# Mutating a nanobody against an ArnR1-like winged helix-turn-helix domain

The starting design is a nanobody (VHH) modelled against helices of an ArnR1-like winged helix-turn-helix domain-containing protein from Methanomicrobia. The structures and binding effects described here may be plausible, but they are computed, not measured.

Target sequence: MAAKNERKLEVLKFVDQEGEVTSDQLVDTFGMEVHNARMQLQRYWQAGLLYRRMINRKMKQRAYKISEKGLDRISWLEENNQTFSARMRRIVKRMGKRMIT

Starting nanobody: QVKLEESGGGLVQAGGSLRLSCAASGSVRRIPVMGWFRQAPGKEREFVADISVYLGITYYADSVKGRFTIYRDNYKNTVYLQMNSLKPEDTAVYYCNARNPYRGEEYWGQGTQVTVSS

Here is the predicted structure of the unmutated complex.
């Protein structure tokens, strides 16, 4: 449960900070499988957290932008950030393990 | 290819302040974690501070908590380390580091010298 909320927050903030993203950018940034990235953005759009537009009709490629509801969801997730901090510290330590210990 | 350029190092008296900057550039612009490490002469490189770029979550080594602050500029893809109440033991080469833990990628800057005199 908490891990899904951390990923949701990170992805939503990524979309907000980039302005507009495609599923390929999720793959590139987060190492997601292509189908999972597409489904994640589709679910957020269906929930009203993102706007979308078609950018390549032949390939059915869409771009996604944060909505007002998405911004509110980001704020709510950030206010509950205490459940994330231990998990994020573990992620940061794992990448820098040999330098810390 | 990501390139990291540090700046802001120099000589400062104990009790003083410095602000380090790390500008990220290159073909890979989406780096989820950035941070600072330091290495004093004759010692191993040690962790100083990290920031999760998109989450804004920060993490500090115990030795710098309350004195150092890491933050980013959303518009310039630049991460800063504000160093206050500097001590002679803070003397080191400070390295910018960028990591993508999801892809197993890591990048280092060239380093910038910080010298704190008593």
């Amino acid at each position: 449960m908490a891990a899904k909320n951390e990923r949701k927050l990170e992805v939503l903030k990524f979309v907000d900070q980039e302005g507009e993203v495609t599923s390929d950018q999720l793959v590139d940034t987060f190492g997601m499988e292509v189908h999972n990235a597409r489904m994640q953005l589709q679910r957020y759009w269906q929930a009203g957290l993102l706007y979308r537009r078609m950018i390549n009709r032949k390939m059915k490629q869409r771009a996604y932008k944060i909505s007002e509801k998405g911004l509110d969801r980001i704020s709510w997730l950030e206010e509950n950030n205490q459940t994330f901090s231990a998990r994020m510290r573990r992620i940061v330590k794992r990448m820098g393990k040999r330098m810390i210990t | 290819q990501v390139k990291l350029e540090e700046s802001g190092g120099g000589l400062v008296q104990a009790g003083g302040s410095l602000r380090l900057s790390c500008a990220a550039s290159g073909s890979v612009r989406r780096i989820p974690v950035m941070g600072w490490f330091r290495q004093a002469p004759g010692k191993e490189r040690e962790f100083v501070a990290d920031i999760s770029v998109y989450l804004g979550i920060t993490y500090y080594a115990d030795s710098v908590k309350g004195r150092f602050t890491i933050y980013r500029d959303n518009y310039k893809n630049t991460v800063y380390l504000q160093m206050n109440s500097l001590k002679p033991e803070d003397t080191a080469v400070y390295y910018c580091n960028a990591r993508n833990p999801y892809r197993g990628e890591e990048y280092w800057g060239q380093g910038t010298q910080v010298t704190v005199s008593s």

Nanobody numbering runs sequentially along the chain. CDR2 spans both ends of the target sequence: binder Tyr54 and Leu55 meet target Leu9, Glu10, Phe14 and Gln17, while binder Ile57 and Tyr59 reach target Met88 and Lys93. CDR3 touches target Glu10, Asp28 to Phe30, and Met95. CDR1 contacts target Gln25, Thr29 and Val92, and framework Phe37 rests on target Gly96.

Each mutant is made from, and compared with, the template: the best design so far, initially the starting nanobody.

## p.Leu55Tyr

Leu55 in CDR2 lies against target Leu9, Glu10 and Met88. With tyrosine, predicted binding is weaker. No reliable pose emerges, so the idea that the ring is too bulky remains an inference.

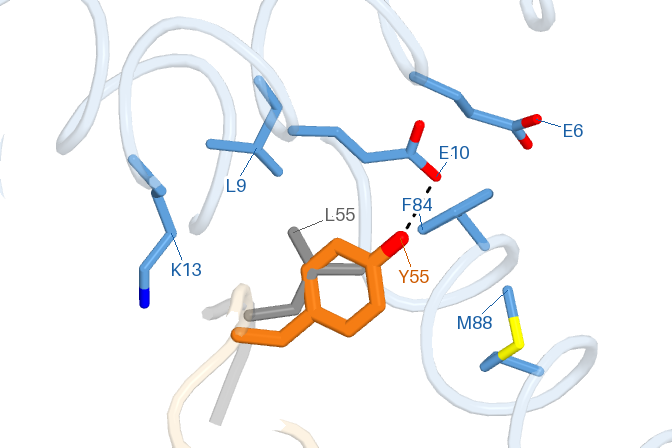
Close-up of p.Leu55Tyr, with the old side chain gray, the new one orange, and target residues including Leu9, Glu10 and Met88 blue. In every panel, a dashed line is a polar contact in that particular model; some don't hold up in repeat predictions, and the text doesn't count them.

## p.Arg103Lys

Arg103 in CDR3 hydrogen-bonds to the backbone of target Asp28. The mutation is predicted to be harmless, without improving on the template, which stays. Lysine keeps the bond and touches target Gly31; either long, positive side chain can apparently serve as the donor.

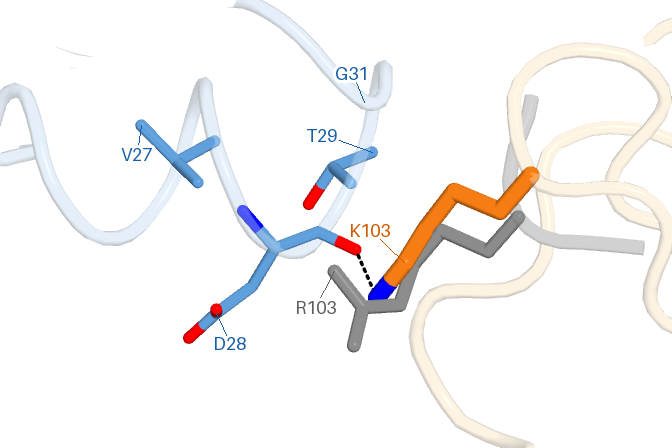
p.Arg103Lys beside target Val27, Asp28, Thr29 and Gly31.

## p.Ser52Ala + p.Ile57Leu

In CDR2, Ser52 grazes target Met88 and Ile57 packs against it. The pair comes out ahead in the prediction and becomes the template. Ala52 has no consistent partner, and Leu57 only brushes target Phe84. Binder Arg99 gains a hydrogen bond to the target Val92 backbone, while binder Tyr59 and Pro101 lose target Lys93 and Met95, respectively. These contacts do not explain the gain, and neither mutation can be credited alone.

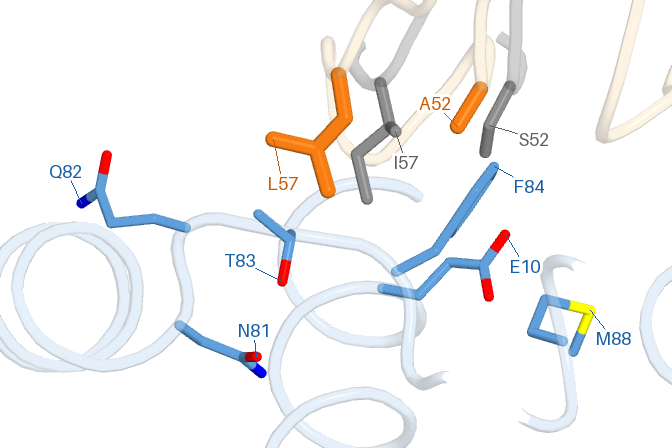
p.Ser52Ala + p.Ile57Leu near target Thr83, Phe84 and Met88.

## p.Leu55Glu

Leu55 now nestles against target Glu6, Leu9 and Glu10, with a backbone hydrogen bond to target Lys13. Glutamate is disfavored by the calculation. It lies against target Phe84 and Met88 instead, and a new salt bridge between binder Arg29 and target Asp28 does not compensate. A carboxylate probably fits poorly between the target's glutamates, whereas leucine can cover their aliphatic stems.

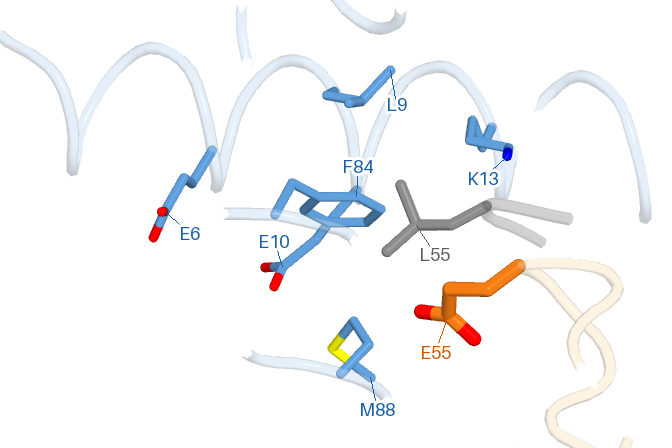
p.Leu55Glu among target Glu6, Leu9, Glu10, Phe84 and Met88.

## p.Pro32Ala

Pro32 in CDR1 makes only glancing contact with target Glu10 and Thr29. Alanine is predicted to be harmful. It holds no lasting contact, and binder Arg30 leaves target Phe14 and pairs with target Asp28. Alanine may give up proline's loop restraint without adding any packing.

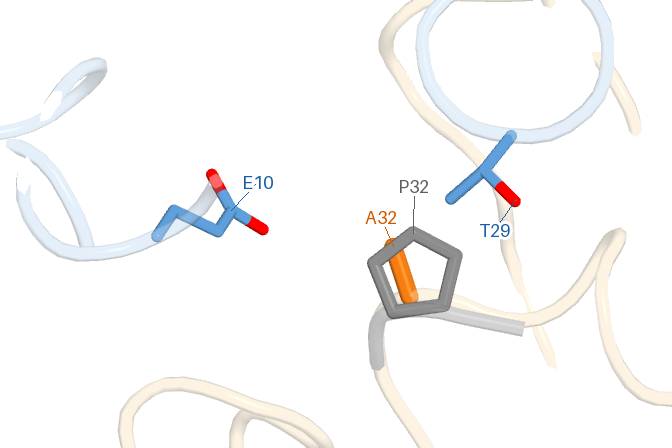
p.Pro32Ala near target Glu10 and Thr29.

## p.Val33Leu

Val33 in CDR1 rests on target Val92. Predicted binding is stronger with leucine, and the mutation joins the template. Leu33 reaches target Met95, as does binder Pro101 again, although binder Phe37 loses target Gly96 and binder Arg99 loses its hydrogen bond. The longer aliphatic side chain likely fits this hydrophobic helix face better.

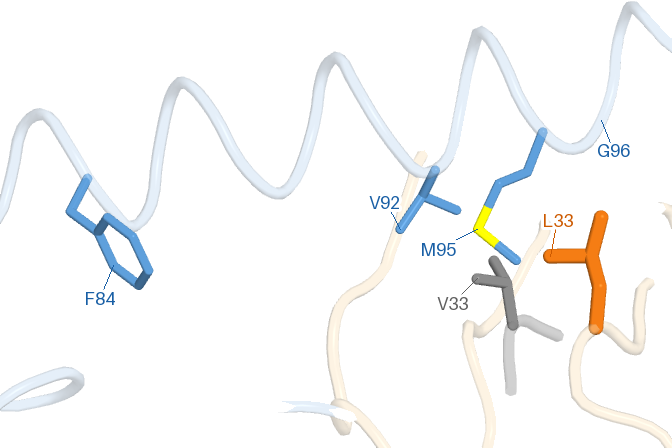
p.Val33Leu with target Phe84, Val92, Met95 and Gly96.

## p.Leu55Ile

Leu55 contacts target Leu9 and Glu10 and retains its backbone bond to target Lys13. Its isomer is predicted to be severely damaging, and the complex cannot be placed with confidence. Hydrophobicity alone seems insufficient: branching next to the backbone may disturb the loop or its fit. With tyrosine and glutamate also behind, the site appears to need leucine's particular shape.

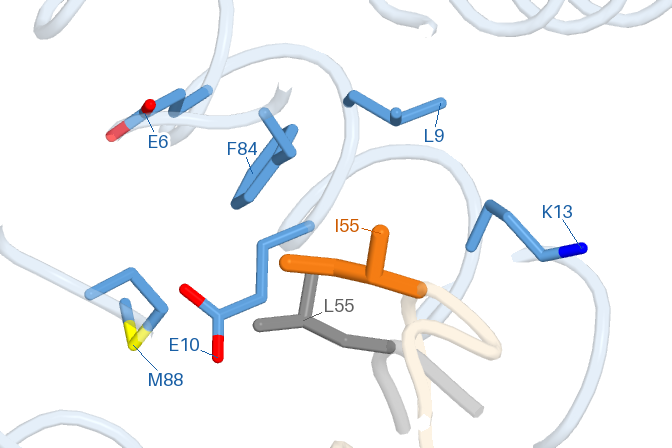
p.Leu55Ile beside target Leu9, Glu10 and Lys13.

## p.Tyr54Ser + p.Tyr59Arg

In CDR2, Tyr54 covers target Phe14 and Gln17, and Tyr59 covers target Val92 and Lys93. This mutant comes out behind in the prediction. It docks differently: Ser54 hydrogen-bonds to target Asp72, while Arg59 lies against target Trp76 and Phe84 and forms a salt bridge with target Glu79. The rings may help hold the original pose, but their contributions cannot be separated.

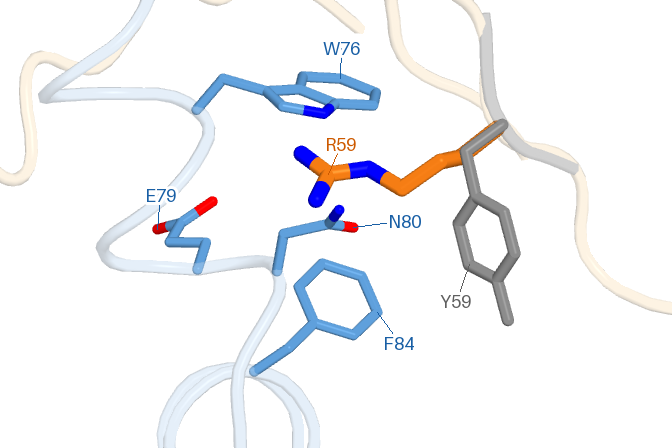
p.Tyr59Arg near target Trp76, Glu79 and Phe84, with the old binder laid onto the mutant's pose.

## p.Tyr54His + p.Glu106Tyr

Tyr54 sits on target Phe14 and Gln17, and Glu106 in CDR3 touches target Met99. Predicted binding is far weaker, with no dependable pose. Histidine's smaller, more polar ring may cover target Phe14 poorly, though tyrosine at 106 could equally be responsible.

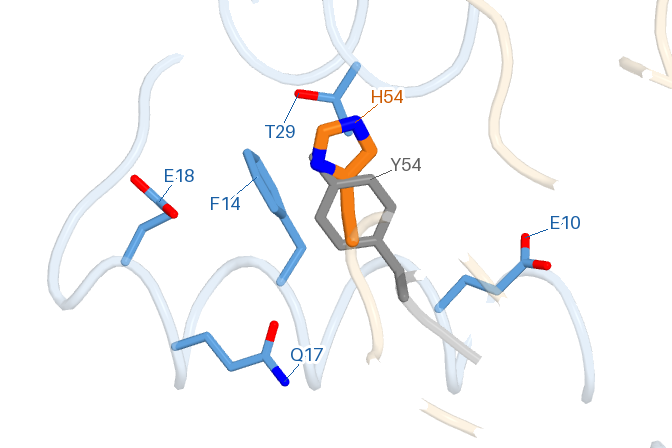
p.Tyr54His beside target Phe14, Gln17 and Glu18.

## p.Pro32Ile

Pro32 lightly touches target Glu10, Thr29 and Met95. Isoleucine is predicted to be advantageous and is carried forward. The pose shifts, and Ile32 packs against target Phe30. Binder Arg29 engages target Glu18 and the Thr29 backbone, while binder Arg30 trades its salt bridge with target Glu18 for one with Asp28. The alanine mutant showed some of the same arginine contacts yet fell behind, so the added hydrophobic packing is the likelier benefit.

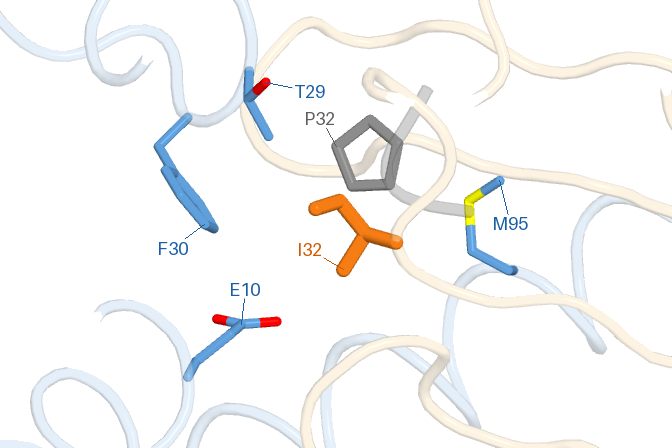
p.Pro32Ile with target Glu10, Thr29, Phe30 and Met95.

## p.Leu33Tyr

In the shifted pose, Leu33 sits against target Met88 and Val92. The calculation disfavors tyrosine. The ring contacts target Met88 and Ile91, but binder Phe37, Ala52 and Tyr54 lose interactions with target Gly96, Phe84 and Lys13, respectively. Its bulk may unseat its neighbors.

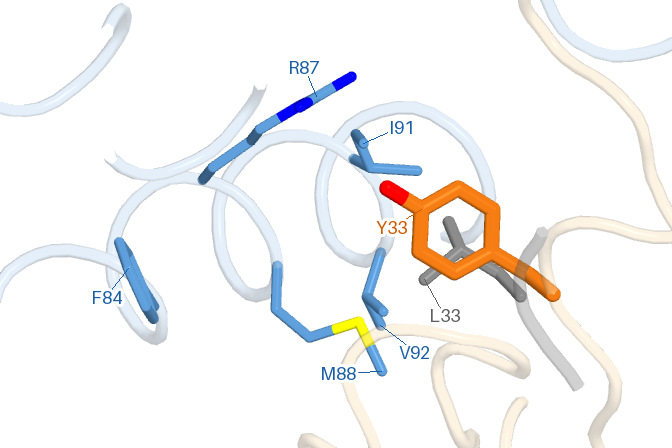
p.Leu33Tyr among target Met88, Ile91 and Val92.

## p.Tyr102Phe + p.Arg103Glu

In CDR3, Tyr102 hydrogen-bonds to target Glu10 and lies against it and target Phe30. Arg103 bonds to the backbone of target Val27 and Asp28. Together the mutations are predicted to be very harmful, leaving no trustworthy pose. Both remove hydrogen-bond donors, and Glu103 would bring negative charge toward target Asp28, but this mutant alone cannot apportion the loss.

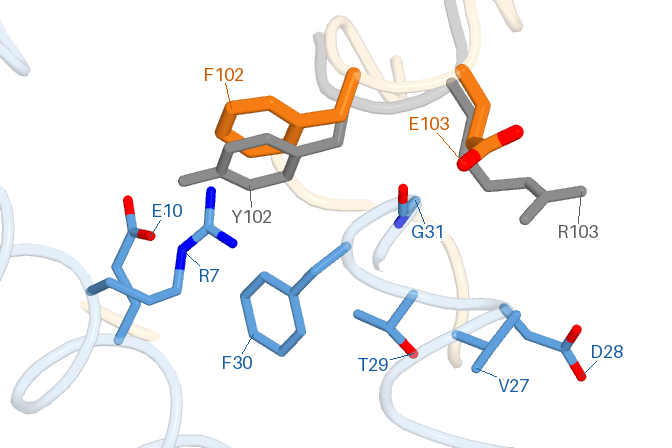
p.Tyr102Phe + p.Arg103Glu near target Glu10, Val27, Asp28 and Phe30.

## p.Leu33Ala

Leu33 bridges target Met88 and Val92. With alanine, predicted binding is weaker. Its methyl group scarcely reaches target Val92, and binder Ala52, Leu57 and Tyr59 also lose packing. Leucine seems to be the fitting size, with alanine and valine too short and tyrosine too large.

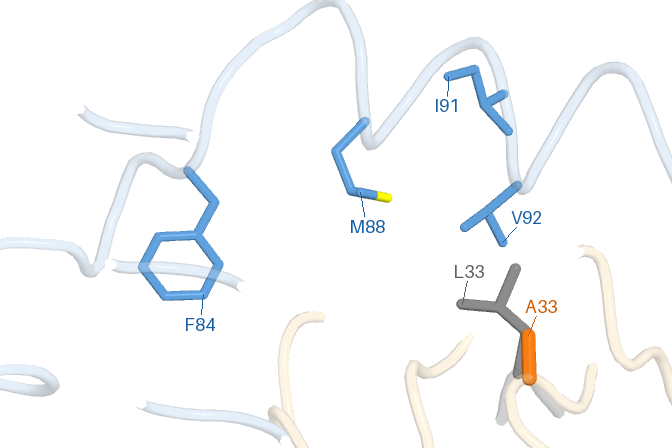
p.Leu33Ala facing target Met88, Ile91 and Val92.

## p.Tyr102Phe

Tyr102 offers its hydroxyl to target Glu10 and its ring to target Glu10 and Phe30. Phenylalanine on its own comes out behind in the prediction. It keeps target Phe30 but loses Glu10, suggesting that the hydroxyl helps. The drop is smaller than with p.Arg103Glu added, so that glutamate probably contributed harm of its own.

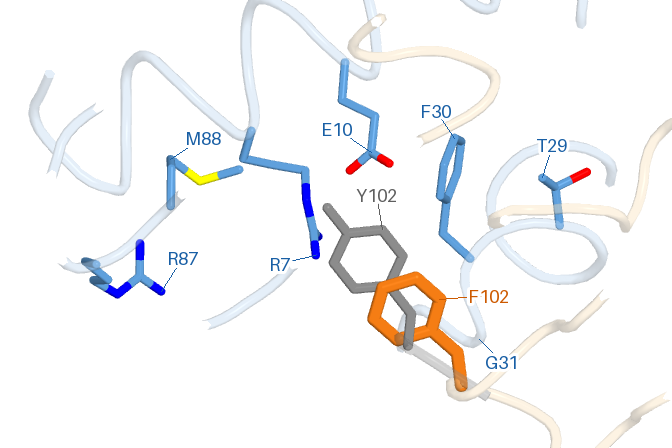
p.Tyr102Phe beside target Glu10 and Phe30.

## p.Tyr54Asp + p.Glu106Ser

Tyr54 lies on target Phe14 and Gln17 and bonds through the backbone to target Lys13; Glu106 touches target Met95. The calculation strongly disfavors this pair and finds no convincing pose. Aspartate would replace aromatic packing with a charge near target Glu18. Every Tyr54 replacement has fallen behind, but always alongside another mutation, so its role remains unisolated.

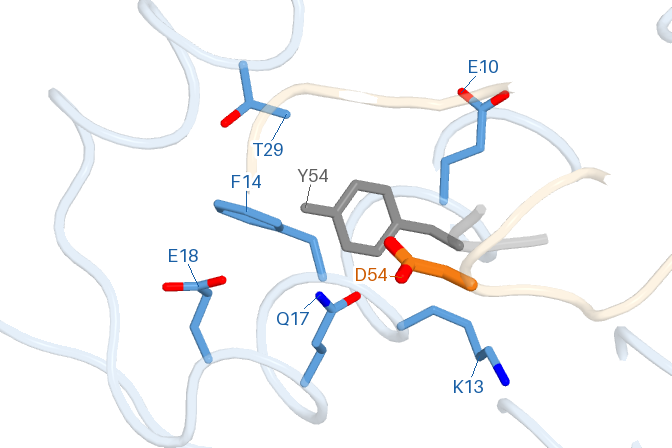
p.Tyr54Asp near target Lys13, Phe14, Gln17 and Glu18.

## p.Thr58Arg

Thr58 in CDR2 just brushes target Phe84. Arginine is predicted to be tolerated, with no real gain, and is not kept. Its contact is equally faint, suggesting that this side chain mostly faces solvent.

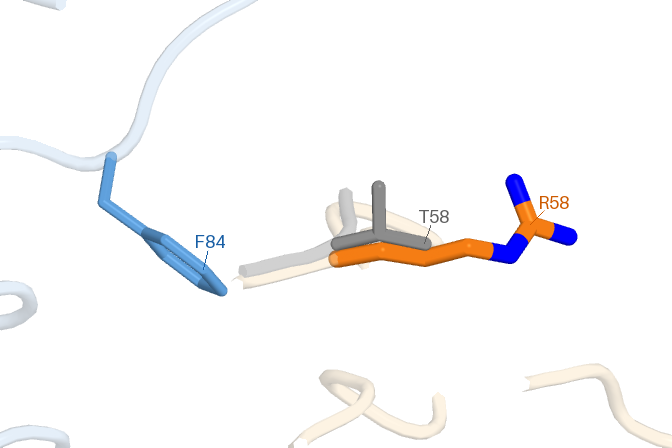
p.Thr58Arg next to target Phe84.

## p.Tyr102Glu

Tyr102 engages target Glu10 and Phe30. With glutamate, predicted binding is much weaker and the pose is unresolved. Phenylalanine at least preserved the ring; glutamate removes both ring and donor, and would probably be repelled by target Glu10.

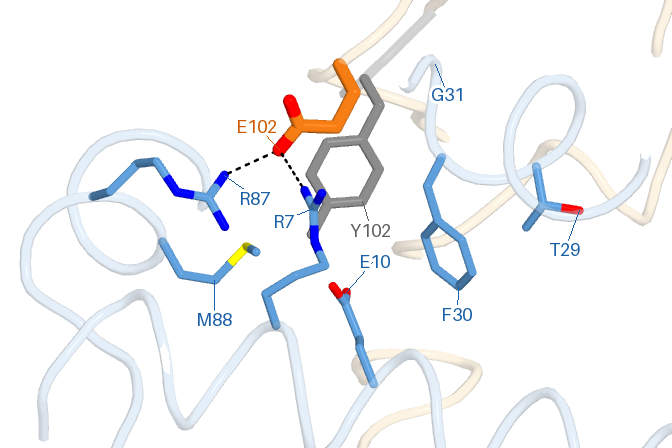
p.Tyr102Glu with target Arg7, Glu10 and Phe30.

## p.Tyr59Trp + p.Tyr102Asp

Tyr59 spreads over target Phe84, Val92 and Lys93, while Tyr102 holds target Glu10 and Phe30. The combination comes out far behind in the prediction, without a credible pose. By analogy with glutamate, aspartate at 102 could account for this, leaving tryptophan's effect unknown.

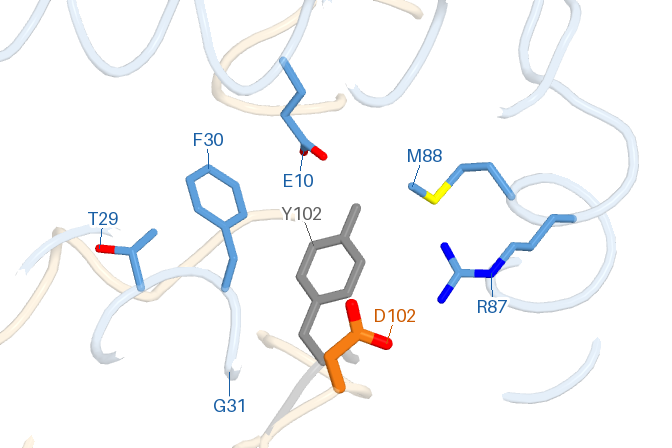
p.Tyr102Asp near target Glu10 and Phe30, with the mutant laid onto the template's pose.

## p.Arg103Tyr

Arg103 donates hydrogen bonds to the backbone of target Val27 and Asp28. Tyrosine leaves predicted binding about unchanged, and the template stays. Tyr103 keeps the bond to target Val27 and leans on target Asp28 and Gly31, so positive charge seems dispensable. Binder Tyr102 loses target Glu10 while binder Tyr54 gains target Phe30, suggesting that new packing can offset that lost bond.

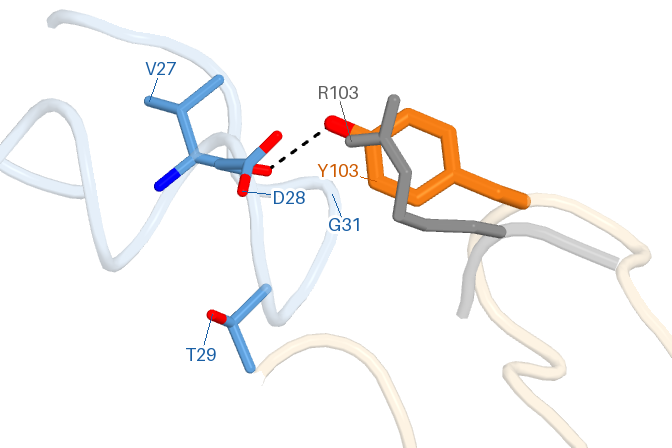
p.Arg103Tyr beside target Val27, Asp28 and Gly31.

## The best design and what the target wants

The best design carries p.Pro32Ile + p.Val33Leu + p.Ser52Ala + p.Ile57Leu. It comes out far ahead of the start in the prediction, although confidence in its modelled interface is only moderate.

Final nanobody: QVKLEESGGGLVQAGGSLRLSCAASGSVRRIILMGWFRQAPGKEREFVADIAVYLGLTYYADSVKGRFTIYRDNYKNTVYLQMNSLKPEDTAVYYCNARNPYRGEEYWGQGTQVTVSS

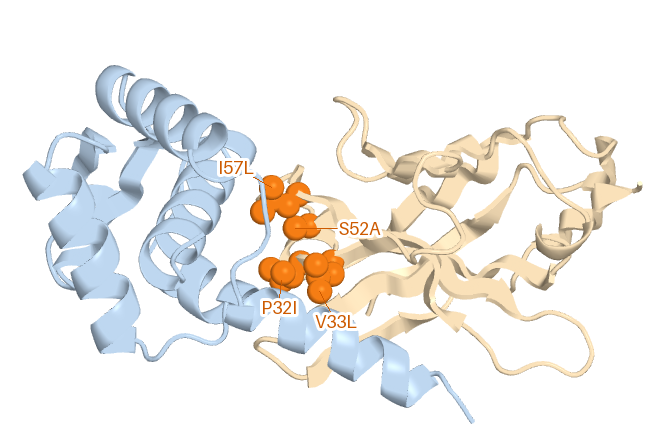
The whole final complex, with the target pale blue, the binder pale orange and the side chains that differ from the start as orange spheres.

The predictions favor closely fitted aliphatic side chains: binder Ile32 on target Phe30, binder Leu33 on target Met88 and Val92, and binder Leu55 against target Glu6, Leu9 and Glu10. Binder Ala52 and Leu57, favored as a pair, settle around target Phe84. Framework residues Phe37, Phe47 and Trp108 extend the hydrophobic cover along target Val92, Gly96 and Met99, though they are untested by mutation.

Among the aromatics, the calculation prefers tyrosine at binder position 102, with a ring for target Phe30 and a hydroxyl for target Glu10. Binder Tyr54, on target Phe14 and Gln17, and Tyr59, on target Phe84, Val92 and Lys93, also look worth keeping, on the weaker evidence of paired mutations.

The edge is more forgiving. Binder position 103 accepts arginine, lysine or tyrosine as a donor to the target backbone, and position 58 accepts threonine or arginine. Binder Arg29 and Arg30 complement target Glu18 and Asp28 in the model.

The predictions argue against acidic side chains at binder positions 55 and 102, and probably 103, all of which face target carboxylates. They also disfavor alanine at 32 or 33, tyrosine at 33 or 55, and even the seemingly conservative isoleucine at 55.